Student: What is the target, and how does the starting design sit on it?

Tutor: The target is 2,3,4,5-tetrahydropyridine-2,6-dicarboxylate N-acetyltransferase, and the design is a 71-residue minibinder. Every structure and outcome here is a computed view of the interface, with no laboratory measurement behind it.

Student: Here is the target sequence: MALIKSVRGFDPRWGSECFFADNATIVGDVEMGNECTIWFNTVLRGDVNAIRIGNKVNIQDGSVLHTLYQKSQVHIGNNVSVGHNVTIHGATIHDNVLIGMGATVLDHVVIHNNTIIAANALVLTGTEVEPNSIYAGIPAKKVKDIDPEQTQEMIEKIANNYTMYAGWYKEEQ

And here is the starting design: SRLRQERVDNTRAIAEEASKLEGELGPGVEKVWEALADHVDLEDEDNFKYVRKILKELLEDAKEESRKLSQ

Computed backbone of the complex, before any changes:
Amino acid sequence: MALIKSVRGFDPRWGSECFFADNATIVGDVEMGNECTIWFNTVLRGDVNAIRIGNKVNIQDGSVLHTLYQKSQVHIGNNVSVGHNVTIHGATIHDNVLIGMGATVLDHVVIHNNTIIAANALVLTGTEVEPNSIYAGIPAKKVKDIDPEQTQEMIEKIANNYTMYAGWYKEEQ
Amino acid sequence: SRLRQERVDNTRAIAEEASKLEGELGPGVEKVWEALADHVDLEDEDNFKYVRKILKELLEDAKEESRKLSQ
């Protein structure tokens, strides 16, 4: 069972068909929708401000979500894949986004629909990531416009795969 | 599978070629490939075609930037 902890009178809440790895940590003011998968050694720390997650979001191994007290929140939409060892701090991420492993997303960033953030990218505070784009680098910059429909379809398949992977662990229980 | 590995190798080669042209401070096409290859099932025909299209376009961008620097 993941570490689920109430903090400051806030209890983490989630929808149906979610999966939490045994060593995931979810504390405080965290709300997520349906079919989310929270993987090994993750930390969703909603102790100093809110974390809100939509449907079919996977937060992969070692990733951390946190916020600035009274200054920022984390908001994540639907069909978002957050790669291994990603830090998301006080940012808004819209639907159909892939965040590559090792990326860092800082406060007040807004990542719009149908985007790909390359592995190890550093998305600096206040960056507005355009929809239908690929951003890469340190600091992250737009490197390409991409097709909205094909990108959405590809990212949806990734999100669906993570529900399948979670099913393997549910069978072992 | 053999097909998946062939497609991984194919897409990696495109990204590596672009990386050689970018130099150390370039946009990082190899890092785009890493994000995609880590997540995308390349046995799926639509995925393979689309990933390859993206990487080829990024390679052409790298070639054009390389030509500009040589002028």

Tutor: The binder's second helix lies across target strands and loops, including I134, A118 and A119. The following loop meets a target helix at M154, K157 and I158, while the binder's third helix runs from that helix to the target's K144. Each step makes one binder mutation in the template, meaning the best design so far.

Student: The first step is K31I. In helix 2, K31 rests against the target's A119, and their backbones share a hydrogen bond. What happens?

Tutor: It ranks worse, so the template stays. Isoleucine keeps the backbone bond but leans on the target's A118 instead. The contacts don't clearly explain the loss, though a branched, nonpolar side chain may suit this spot less than flexible lysine.

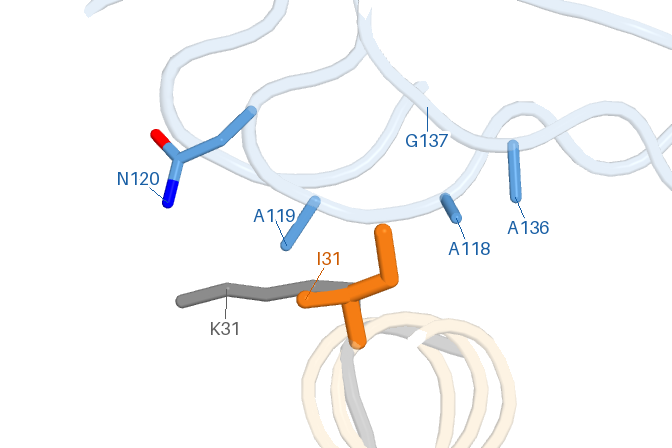
K31I near the target's A118, A119 and N120, with the old side chain gray, the new one orange and target residues blue. Only one of the repeated predictions is pictured each time, with dashes for its possible hydrogen bonds; the description keeps to bonds found in a majority of the models.

Student: How about E57Q, in helix 3? The glutamate lies against the target's K144.

Tutor: Predicted binding is far weaker, and the binder can no longer be placed reliably. Glutamine is similar in size but neutral, which suggests that negative charge matters beside this lysine. We keep E57.

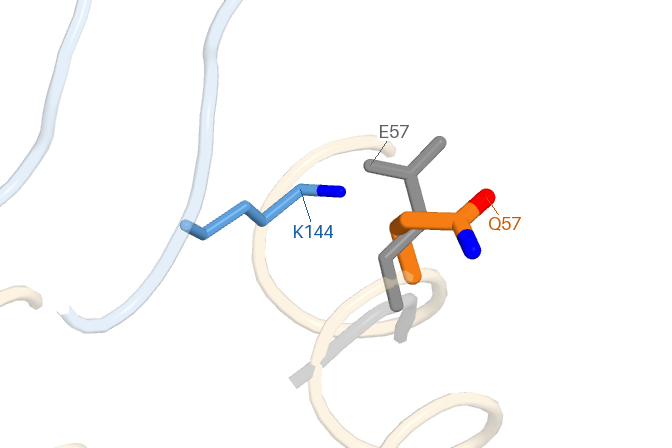
E57Q beside the target's K144.

Student: D44 sits in the binder's loop and forms a salt bridge with the target's K157. What does D44S do?

Tutor: It is predicted to impair binding and is dropped. Serine only grazes K157. Being short and uncharged, it cannot replace the salt bridge, which probably accounts for the loss.

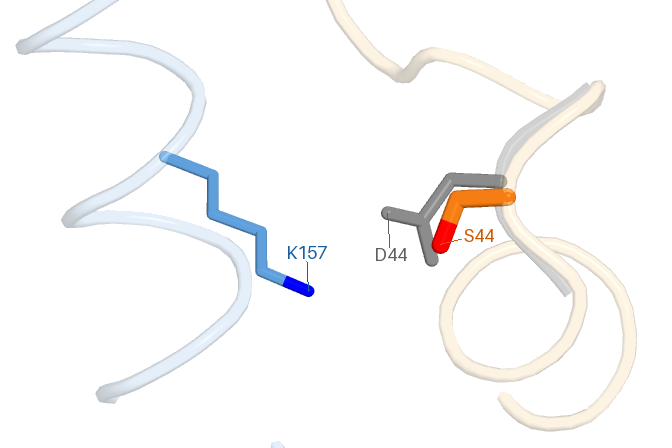
D44S beside the target's K157.

Student: Next is L58S, at a helix 3 leucine that touches the target's K144.

Tutor: That ranks far worse, with no dependable binding arrangement, so leucine stays. Lysine has a long hydrocarbon stem that leucine can cover, and small, polar serine presumably cannot do the same.

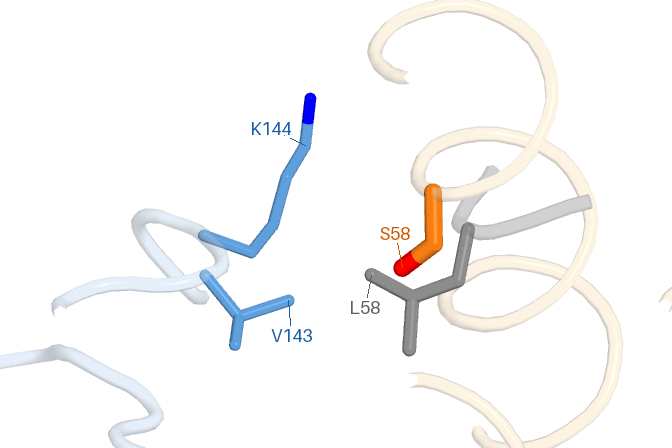
L58S with the target's V143 and K144.

Student: Farther along helix 3, D61 makes a salt bridge to that same K144. And D61W?

Tutor: By the score it is far inferior, and we discard it. The binder's placement becomes uncertain. Tryptophan both removes a charge and adds a large ring, and this step cannot separate those effects.

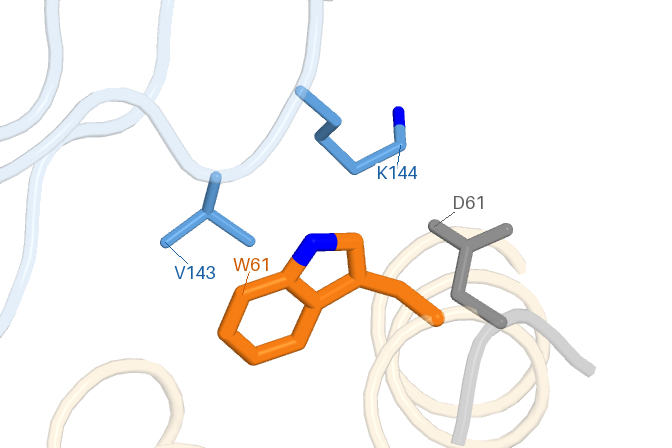
D61W with the target's V143 and K144.

Student: Back in helix 2, L36 contacts the target's M154. What comes of L36Y?

Tutor: Predicted binding is much weaker, leaving no trustworthy model of the complex. Tyrosine's rigid ring and hydroxyl may fit poorly in a nonpolar space that accommodates leucine. The template is unchanged.

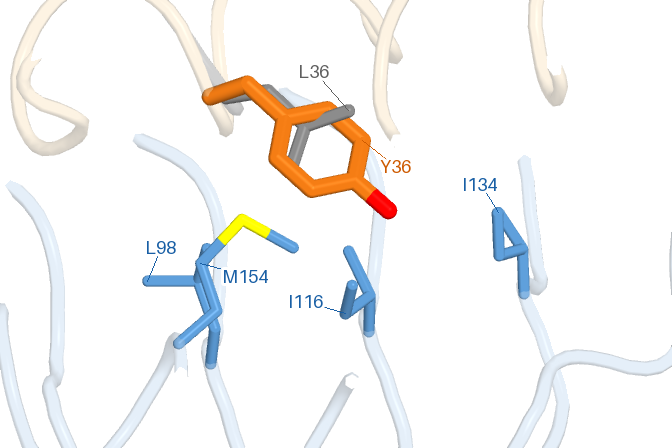
L36Y among the target's L98, I116, I134 and M154.

Student: One helical turn earlier, V32 nestles against the target's I134. How does V32K fare?

Tutor: It ranks far worse, and the prediction fails to settle on a position for the binder. Lysine probably pushes a charge into a hydrophobic contact, giving up water without gaining a partner. Valine remains.

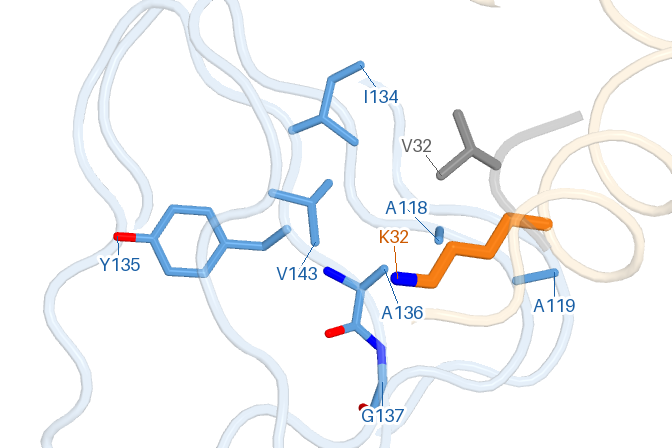
V32K laid onto the earlier design's pose, near the target's A118, I134 and V143.

Student: What about L36K, again replacing the leucine against the target's M154?

Tutor: This is predicted to impair binding severely and is set aside. No reliable docking emerges. Together with the tyrosine result, it suggests the site wants a moderately sized, wholly nonpolar side chain.

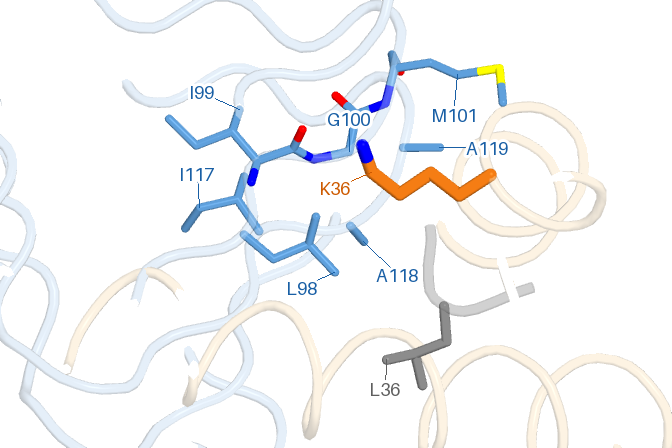
L36K laid onto the earlier design's pose, near the target's L98, M101 and A118.

Student: H39, at the end of helix 2, hydrogen-bonds to the target's Q60 and touches its L98 and I158. What does H39Q give?

Tutor: Predicted binding is stronger, and this becomes the template. Glutamine keeps those contacts and adds a hydrogen bond to the target's Y162. Its flexible amide can donate and accept at once, and may reach both partners more easily than a ring.

Helix 3 adjusts too. I54 now touches the target's K144, L58 reaches its V143, and the salt bridge to K144 passes from D61 to E57. The gain may therefore be partly indirect, and D61's bridge appears dispensable.

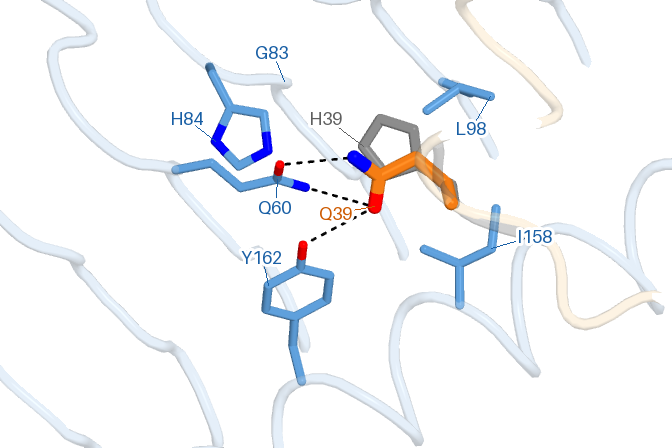
H39Q among the target's Q60, L98, I158 and Y162.

Student: On that template, the next mutation is N47P. This helix 3 asparagine only brushes the target's M154 and K157.

Tutor: It is far inferior by the score, with no credible placement, and N47 stays. Proline lacks the backbone hydrogen that helices use for bonding, so it may distort the binder even where little direct contact is at stake.

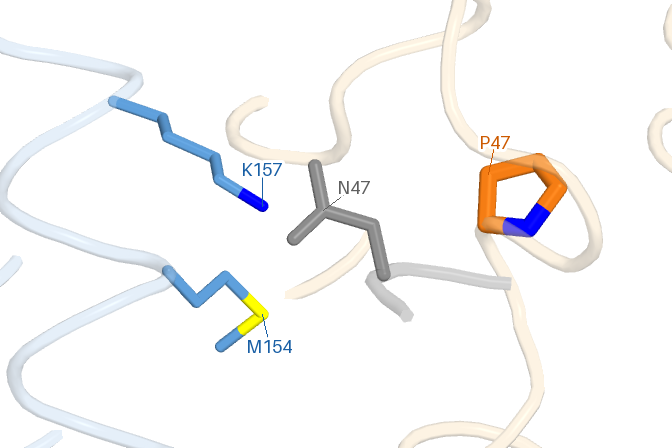
N47P laid onto the earlier design's pose, beside the target's M154 and K157.

Student: L58 now touches both V143 and K144 on the target. What happens with L58V?

Tutor: The design ranks far worse and is not kept. Valine retains V143 but misses K144. The binder's I54 loses the target's K144 and I146, and the salt bridge reverts from E57 to D61. Being hydrophobic seems insufficient here, since leucine's reach probably helps seat this whole stretch of helix.

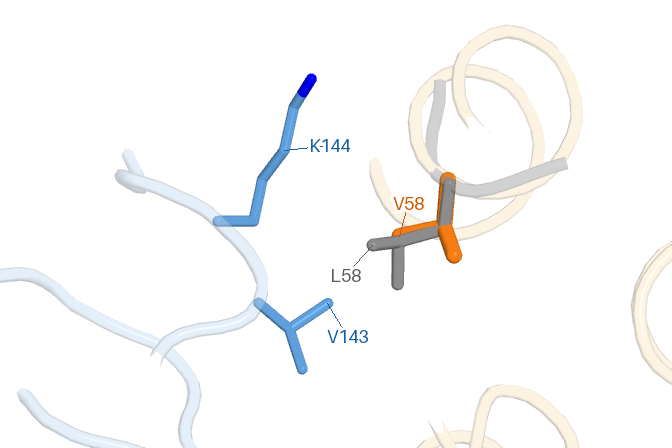
L58V with the target's V143 and K144.

Student: L36K comes up again, this time alongside Q39. The leucine still meets the target's M154. What is the outcome?

Tutor: Predicted binding is far weaker than the template's, so we retain leucine. There is a structure to inspect this time, in which lysine hardly contacts the target's I116 and M154. Q39 loses its bond to the target's Y162, I54 loses K144, and L58 loses V143. A poor fit here seems to unsettle both contacting helices.

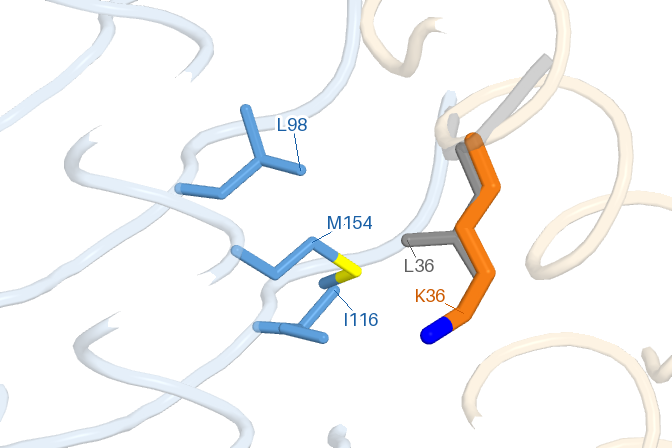
L36K with the target's L98, I116 and M154.

Student: Early in helix 2, G28 makes only faint contact with the target's A136. What does G28K do?

Tutor: It is superior by the score and is carried forward with Q39. Lysine lies against the target's A136 and G137. No new salt bridge appears, so the likely benefit is its stem covering surface that glycine leaves open. Lysine also favors a helix more than glycine does.

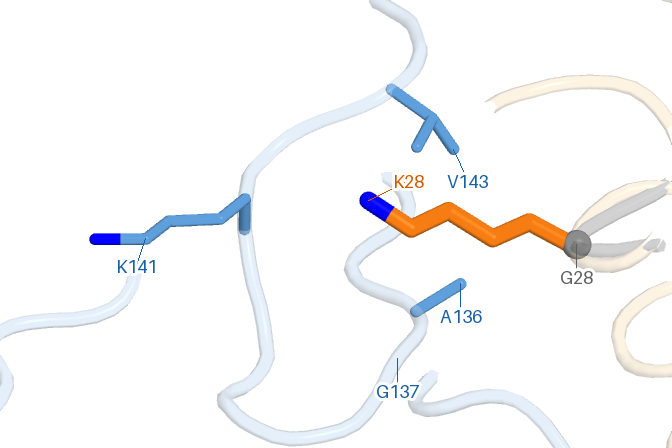
G28K near the target's A136, G137, K141 and V143.

Student: Then there is N47W, at the asparagine that skims the target's M154 and K157.

Tutor: That is predicted to impair binding, so the template stands. Tryptophan does settle against the target's E153, M154 and K157, and Q39 gains close contact with the target's Y162. However, the binder's V40 loses the target's I158. The ring may displace the neighboring loop, so extra contact need not mean a better fit.

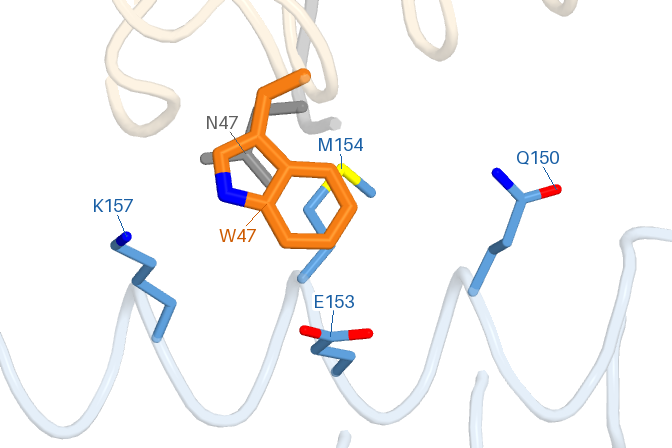
N47W near the target's Q150, E153, M154 and K157.

Student: And L58K, replacing the leucine against the target's V143 and K144?

Tutor: It ranks far worse, without a reliable bound position, and is dropped. Lysine has the length but brings positive charge beside K144. Taken with serine and valine, this suggests the position needs both reach and nonpolar character.

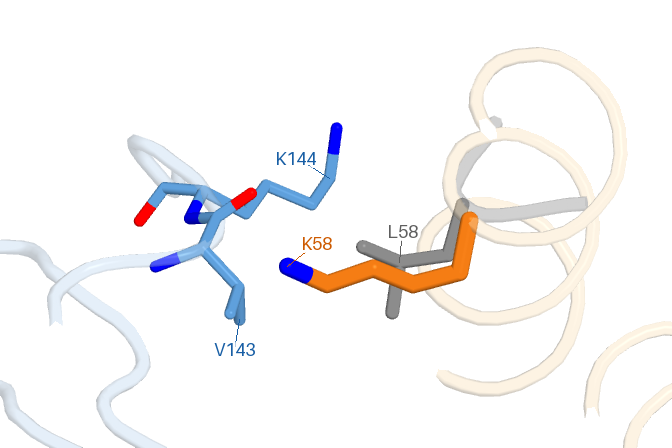
L58K laid onto the earlier design's pose, beside the target's V143 and K144.

Student: Which design is best overall?

Tutor: The one carrying H39Q and G28K, which ranks far better than the start and has a confidently predicted interface. Its sequence is: SRLRQERVDNTRAIAEEASKLEGELGPKVEKVWEALADQVDLEDEDNFKYVRKILKELLEDAKEESRKLSQ

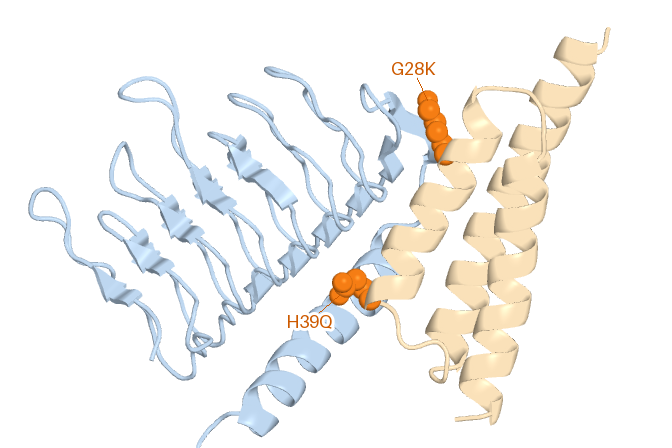
The final complex, with the target pale blue, the binder pale orange and the side chains that differ from the start as orange spheres.

Student: So what does this target want from a binder?

Tutor: The predictions favor nonpolar side chains of the right size: V32 against the target's I134, L36 against its M154, and L58 across its V143 and K144. They favor acids facing the target's lysines, D44 at K157 and E57 at K144, with aspartate preferred to tryptophan at binder position 61.

Glutamine at binder position 39 links the target's Q60 and Y162. Lysine suits position 28, over the target's A136 and G137, and does better than isoleucine at 31. The binder's A35, D38, V40, Y50 and I54 also line the modelled interface, though no step tests them.

The predictions argue against putting charge into the hydrophobic contacts, shortening L58 or neutralizing D44 or E57. They also disfavor bulky rings at binder positions 36, 47 and 61, and proline at 47.